The target was CcmA, the ATP-binding protein of a bacterial heme ABC exporter: MAPPASPAPTTVTRIEVRSVTRRYGATLALRQVTTSFEAGTLTFLEGPNGAGKSTLLAIIGTVLRPTSGHVWYEPLGEDQAEARRHIGWVAHESHAYRELSGRRNIELVAQIHGARDAAARVETVIGRVGAEPFANRPVGTLSRGQRQRIALARALVHDPTVLLLDEPWTGLDVASVDKLEAVIREEVGRGSLVIAVTHGTGIAERLGARRLRIEGGRIAS

We started from an 85-residue minibinder: SNGIKELTKEQVKEMLEIAEEMLKYFEERGKEEGIEITREIIKLVKKGIFTRFDIHEFALYVEFLYGYDEEVRKMLLRLVLVFLS

Backbone model:
């Protein structure tokens, strides 16, 4: 028998979305979506609001279950718990704990993952997103751009190989856009699989992203 | 190890109180997915062998589905802090 998955690679090399449908009550948000994503690439999910972009991203991120179909994470298969260990998620709205500092928010995620050298990991990701000047302030006192940097650091602290970004450019100043894009380039350069939902124009070209359009809950050619 | 943690009796008691509060909150509002995932967590907490991956999965689901709701976020933080204590 050939081994079903190699124990040597811990990196998700490919994600396959296989005939995924998602219903919210009477609304059919996704309709038999089939597509794939490769390590070392950046893909932008595009389309009008309500087309299913965030729903698809959440299903890929194991945050939301499909109504039918499934997601395959090569070489892990359908093992969502194991895939989740390799996924960093930046939600559309920052849901950090507002009464805690940015640093404490990041520490909680590191602690949840049982990260070896959590304190060092926390400082590393704070540096990557340029959050040193405000990391000790309560998240509720931060600007939108600062909150997004904390959210990005939080998504990265467990060193994922898949990064999922739901409209991360919205409301950012130039410095925060620069930092976000530097992190994205670094992750792609390391071989990470990066998927983003965005409405921005020109960003895909600037970053060399593959573009995937979704309309009416379906992949559009 | 795989992140397995045996909860103390006090952690079990406190986490059950919070999880039951969350369950009631979701039931009162007809939040079927919140009800389902919270019931799963209650089962695991009662067993006293609740892992870092269980709390991570729960937090992700709750943040995605209900992160807009400040009361839900507060209850979730309380649960996480008890787990980590």
């Amino acid at each position: 028998m050939a081994p079903p998955a190699s124990p040597a690679p811990t990196t998700v090399t490919r994600i396959e979305v296989r005939s995924v449908t998602r219903r919210y009550g009477a609304t059919l948000a996704l309709r038999q979506v089939t597509t794939s994503f490769e390590a070392g690439t950046l893909t932008f999910l595009e389309g009008p609001n309500g087309a299913g972009k965030s729903t698809l991203l959440a299903i890929i991120g194991t945050v939301l279950r499909p109504t039918s179909g499934h997601v395959w994470y090569e070489p892990l298969g359908e093992d969502q718990a194991e895939a989740r260990r390799h996924i960093g998620w930046v939600a559309h709205e920052s849901h950090a704990y507002r009464e805690l500092s940015g640093r404490r928010n990041i520490e909680l995620v590191a602690q949840i993952h049982g990260a070896r050298d959590a304190a060092a990991r926390v400082e590393t990701v704070i540096g990557r997103v340029g959050a040193e000047p405000f990391a000790n302030r309560p998240v509720g006192t931060l600007s939108r751009g600062q909150r997004q940097r904390i959210a990005l650091a939080r998504a990265l602290v467990h060193d994922p190989t898949v990064l999922l970004l739901d409209e991360p450019w919205t409301g950012l100043d130039v410095a925060s856009v620069d930092k976000l894009e530097a992190v994205i380039r670094e992750e792609v350069g390391r071989g990470s699989l990066v998927i983003a939902v965005t409405h921005g124009t020109g960003i895909a070209e600037r970053l060399g992203a593959r573009r995937l359009r979704i309309e009416g809950g379906r992949i559009a050619s | 190890s795989n992140g397995i943690k045996e909860l103390t009796k006090e952690q079990v008691k406190e986490m059950l109180e919070i999880a039951e509060e969350m369950l009631k909150y979701f039931e009162e509002r007809g939040k079927e997915e919140g009800i389902e995932i919270t019931r799963e967590i209650i089962k695991l907490v009662k067993k006293g062998i609740f892992t870092r991956f269980d709390i991570h999965e729960f937090a992700l689901y709750v943040e995605f589905l209900y992160g807009y709701d400040e009361e839900v976020r507060k209850m979730l933080l309380r649960l996480v802090l008890v787990f980590l204590s």

Let's walk across the site. The target offered a hydrophobic patch at Val63, Leu64 and Trp89, and another surface around Gln111, Ile112 and His113, with positive charge from Arg22, Arg65, Arg84 and Arg154. The binder met it mainly with its third helix, supported by the second and fourth. All the structures and mutation effects that follow were computed, and none was measured.

## Candidate 1: position 53

From what the model said, histidine in place of the binder's Phe53 likely enhanced binding. On the third helix, phenylalanine had rested against the target's Arg85. Histidine kept that contact, added packing and a hydrogen bond at the target's Ala81, and gained a backbone hydrogen bond with Arg84. A ring able to hydrogen bond probably suited this polar spot. This became the current lead.

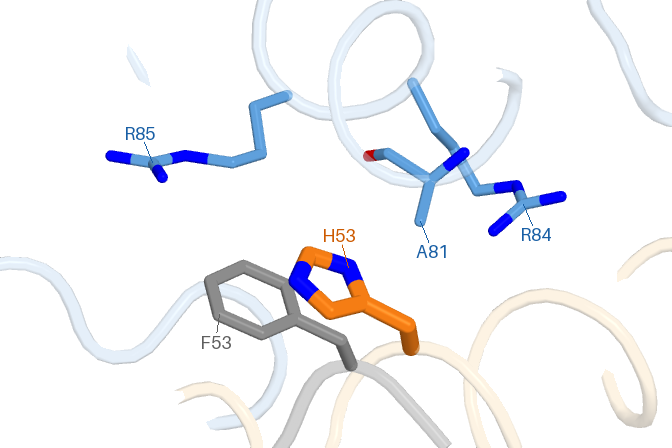
Histidine (orange) in place of Phe53 (gray), with the target's Ala81, Arg84 and Arg85 in blue. Here and below, any dashes link polar atoms that lie close in one sampled model; the text follows the consensus of the predictions, so the two can differ.

## Candidate 2: position 60

In this model, valine in place of Leu60 appeared to leave the binder far worse at binding the target. From the third helix, leucine had reached both Val63 and Arg84 of the target. Valine reached only Val63, presumably because it was a carbon shorter.

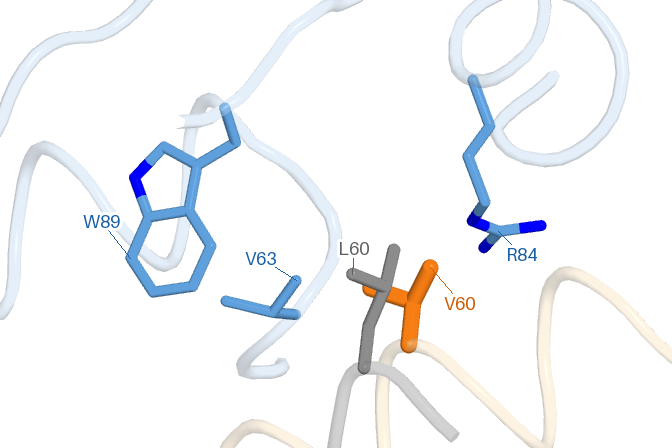
Valine in place of Leu60, with the target's Val63, Arg84 and Trp89.

## Candidate 3: position 60

Judged against the current lead, the variant with phenylalanine in place of Leu60 had a much looser predicted hold. The ring kept the target's Val63 and picked up Trp89, but it too lost Arg84. Extra bulk, it seemed, was no substitute for leucine's shape.

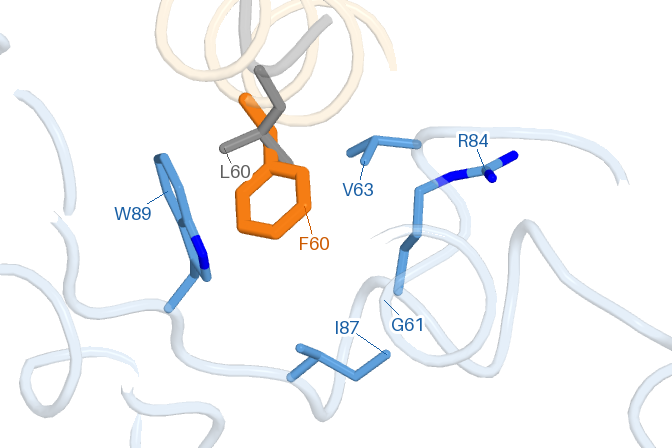
Phenylalanine in place of Leu60, with the target's Val63, Arg84, Ile87 and Trp89.

## Candidate 4: position 64

Valine in place of Phe64 made predicted binding much weaker. One turn further along the helix, phenylalanine had spread across the target's Ala58, Val63, Leu64 and Trp89. Valine retained only Val63, which probably left much of this hydrophobic patch uncovered.

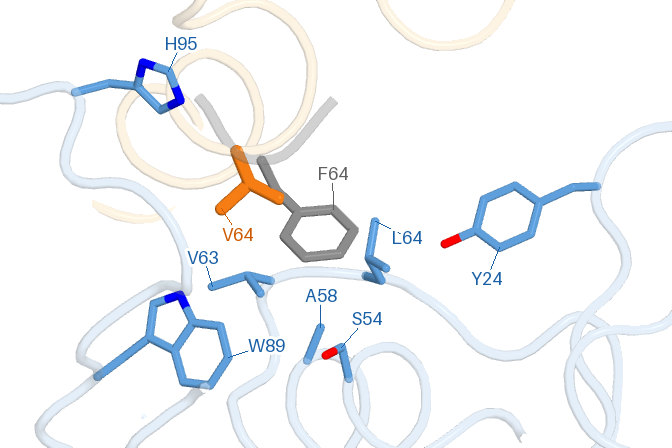
Valine in place of Phe64, with the target's Ala58, Val63, Leu64 and Trp89.

## Candidate 5: position 57

The prediction for leucine in place of Glu57 was that the binder bound far worse. This third-helix glutamate had formed salt bridges with the target's Arg65 and Arg84. Leucine still lay against Arg84 but had no charge to offer, and new contacts elsewhere apparently could not compensate.

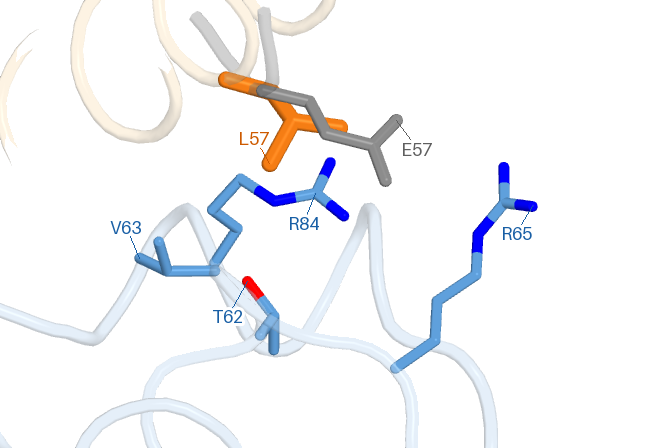
Leucine in place of Glu57, with the target's Arg65 and Arg84.

## Candidate 6: position 61

According to the model, phenylalanine in place of Tyr61 likely diminished binding. Without its hydroxyl, this third-helix ring leaned on the target's Val63 instead of Leu64, and the binder's Glu57 lost its salt bridge to the target's Arg65. The hydroxyl may have helped position the ring and its neighbors.

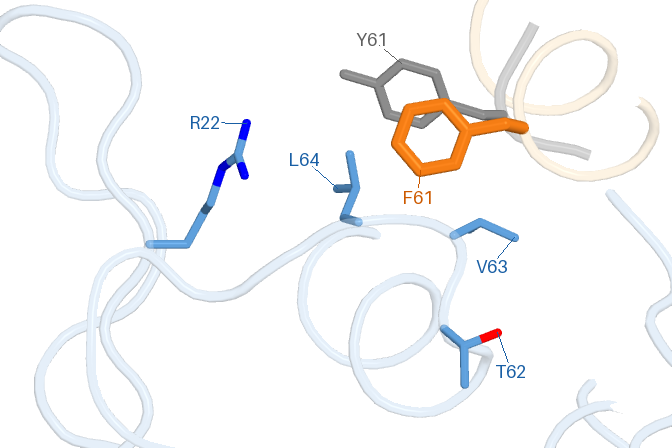
Phenylalanine in place of Tyr61, with the target's Val63 and Leu64.

## Candidate 7: position 76

As modelled, valine in place of Leu76 left the binder about as good at binding as before. Either side chain only grazed the target's Tyr97 from the fourth helix, so there was probably little to lose. The binder's Glu63 did drop its salt bridge to the target's Arg154, at no evident cost. The mutation was not kept.

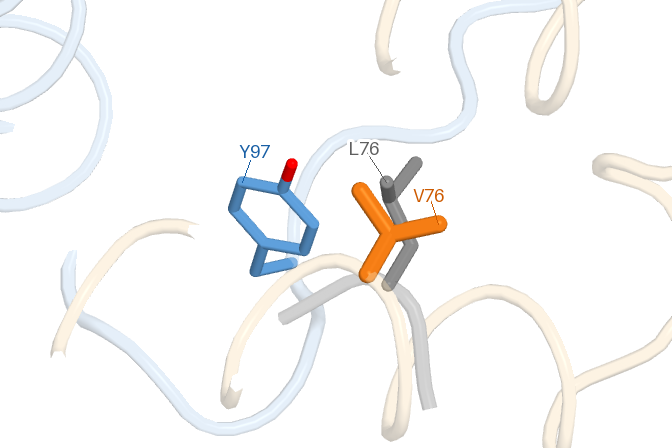
Valine in place of Leu76, with the target's Tyr97.

## Candidate 8: position 84

With alanine in place of Leu84, the computed hold was far looser than the current lead's. Near the end of the fourth helix, leucine had nestled against the target's Gln111 and Ile112. Alanine's methyl group met only Gln111, suggesting that the hydrophobic contact with Ile112 mattered.

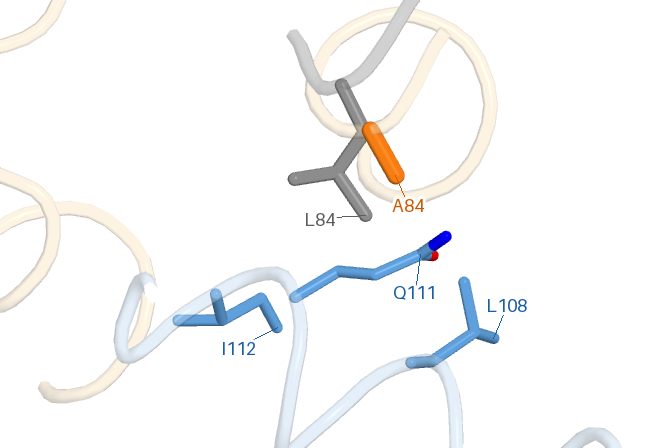
Alanine in place of Leu84, with the target's Leu108, Gln111 and Ile112.

## Candidate 9: position 52

Lysine in place of Arg52 made modelled binding weaker. Early in the third helix, arginine had hydrogen bonded to the backbone of the target's Gln111 and lain along Ile112, His113 and Gly114. Lysine only brushed that stretch. Both are positive, so the difference probably lay in arginine's broad, flat guanidinium group.

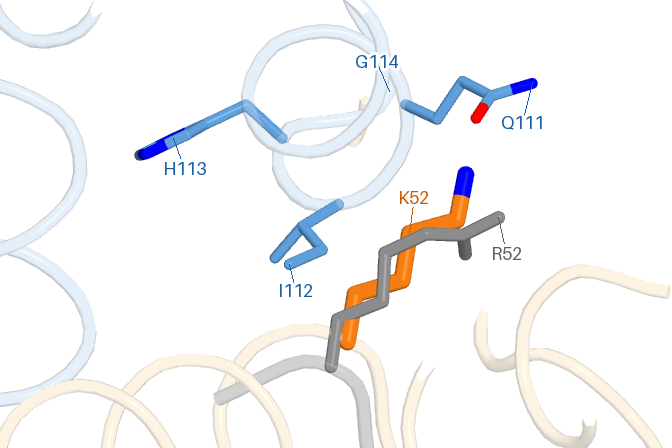
Lysine in place of Arg52, with the target's Gln111, Ile112, His113 and Gly114.

## Candidate 10: position 37

For valine in place of Ile37, the prediction was better binding. On the second helix, isoleucine had only skimmed the target's Arg65, and valine made no lasting contact. The binder's Glu40 even lost its salt bridge to that arginine, so the contacts did not explain the gain. The current lead now carried Val37 and His53.

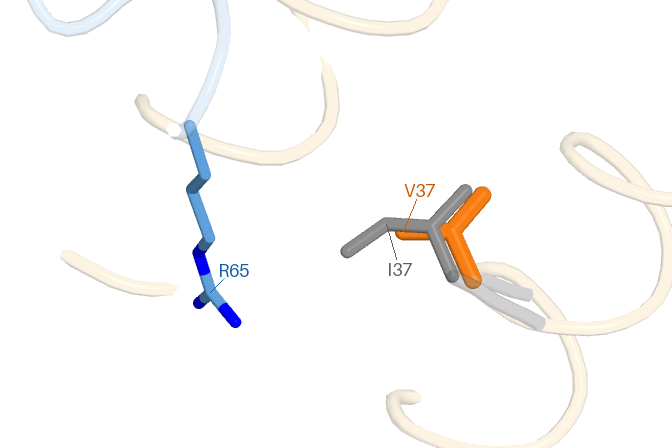
Valine in place of Ile37, with the target's Arg65.

## Candidate 11: position 64

From what the model said, valine in place of Phe64, now alongside Val37, likely diminished binding greatly. Again the target's Ala58, Leu64 and Trp89 fell out of reach, leaving Val63. Seeing the same loss in both backgrounds strengthened the case for a large side chain here.

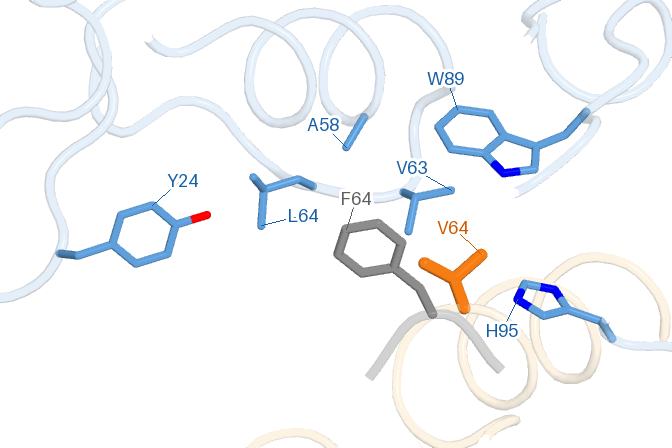
Valine in place of Phe64, with the target's Ala58, Val63, Leu64 and Trp89.

## Candidate 12: position 33

In this model, glutamine in place of Glu33 appeared to leave binding much the same. A salt bridge from the second helix to the target's Arg22 became a hydrogen bond, so a neutral polar partner seemed sufficient. The current lead kept its glutamate.

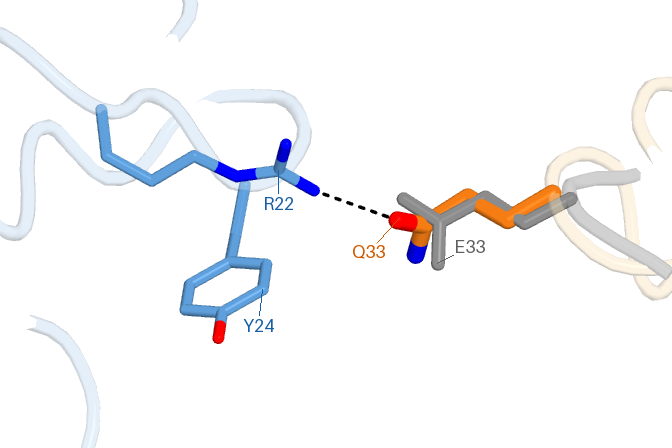
Glutamine in place of Glu33, with the target's Arg22 and Tyr24.

## Candidate 13: position 84

Against the current lead, asparagine in place of Leu84 gave a much looser predicted hold. Leucine's packing against the target's Gln111 and Ile112 gave way to glancing contacts with those residues and Leu108. Asparagine is close to leucine in size, but its polar amide was probably a poor match for this largely hydrophobic surface.

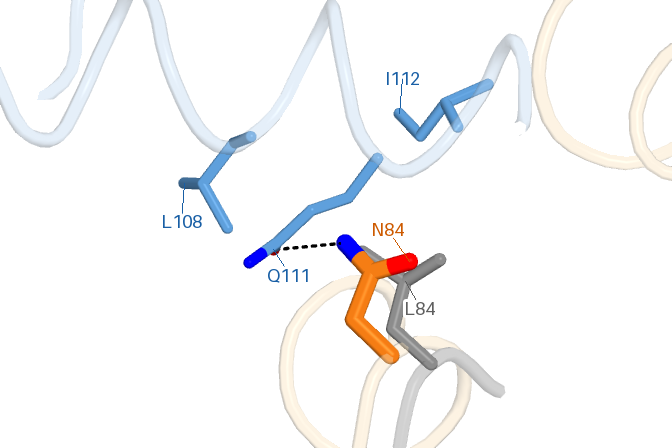
Asparagine in place of Leu84, with the target's Leu108, Gln111 and Ile112.

## Candidate 14: position 60

Arginine in place of Leu60 made computed binding weaker. Its long side chain met the target's Val63 and Trp89 but gave up Arg84. Notice that every replacement here lost that contact, whether smaller, aromatic or charged, which pointed to fit as the common problem.

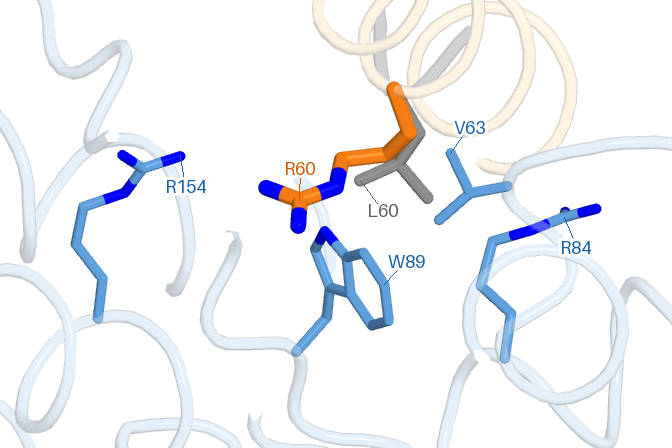
Arginine in place of Leu60, with the target's Val63, Arg84, Trp89 and Arg154.

## Candidate 15: position 84

With valine in place of Leu84, the binder was expected to bind worse. Valine kept the target's Gln111 but lost Ile112. The penalty was milder than for alanine or asparagine, consistent with a position that needed both hydrophobic character and reach.

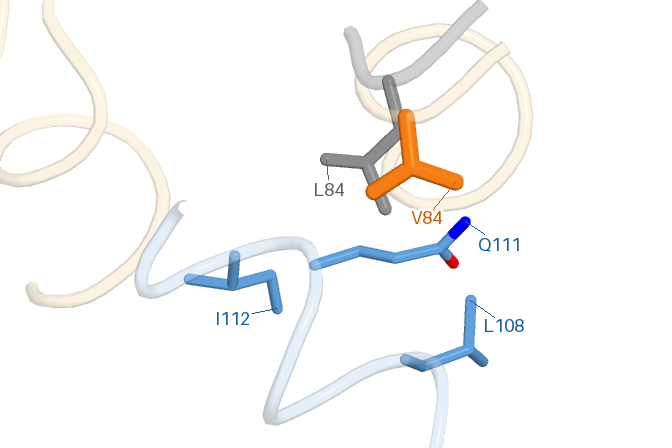
Valine in place of Leu84, with the target's Leu108, Gln111 and Ile112.

## Candidate 16: position 55

By the model's account, arginine in place of Ile55 likely enhanced binding greatly. This third-helix isoleucine had made no consistent contact in the current lead. Arginine hydrogen bonded to the backbone of the target's Gln111 and Ile112 and lay against Ile112 and His113. Backbone carbonyls are exposed where a helix ends, as the target's did here, and they plausibly suited a long, positive hydrogen bond donor.

The binder also shifted its pose. Its Arg52 let go of the target's Gln111, Ile112 and Gly114, while its Glu33 gained contacts with the target's Tyr24 and Leu64, so the benefit may have extended beyond the new side chain. The mutation was kept.

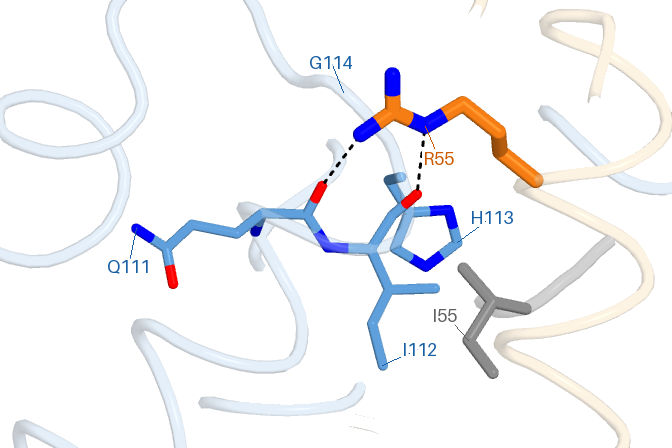
Arginine in place of Ile55, with the old binder laid onto the new pose beside the target's Gln111, Ile112, His113 and Gly114.

## What the target wanted

The best design overall combined Val37, His53 and Arg55. It had a confidently modelled interface and was predicted to bind far better than the start. Here is its sequence: SNGIKELTKEQVKEMLEIAEEMLKYFEERGKEEGIEVTREIIKLVKKGIFTRHDRHEFALYVEFLYGYDEEVRKMLLRLVLVFLS

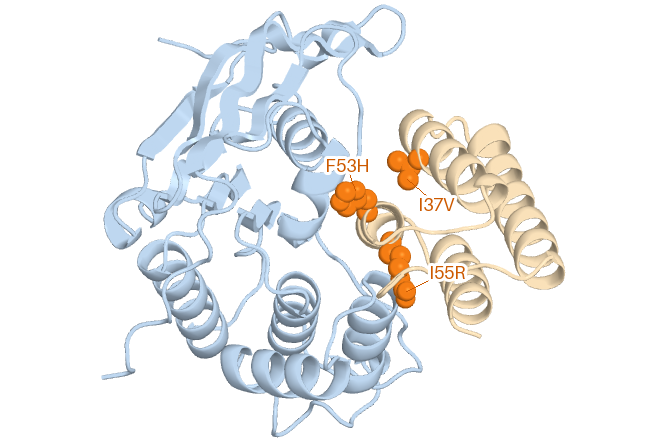
The final complex, with the target pale blue, the binder pale orange and the side chains that differ from the start as orange spheres.

So what should we take away? The predictions favored a third helix that paired hydrophobic packing with well-placed polar groups. On the binder, that meant arginine at 55 for the backbone of the target's Gln111 and Ile112, histidine at 53 beside the target's Ala81, and a negative charge at 57 facing the target's Arg84. For packing, they favored leucine at 60, tyrosine at 61, phenylalanine at 64 and, on the fourth helix, leucine at 84. They also preferred arginine to lysine at 52 and, for unclear reasons, valine at 37. Bear in mind that every position except 55 was compared before the pose shifted.

Binder positions 33 and 76 tolerated conservative mutations. What the predictions argued against was shortening the hydrophobic side chains at 60, 64 or 84, putting a bulkier residue at 60, making 84 polar, or trading the charge at 57 for a hydrophobic group.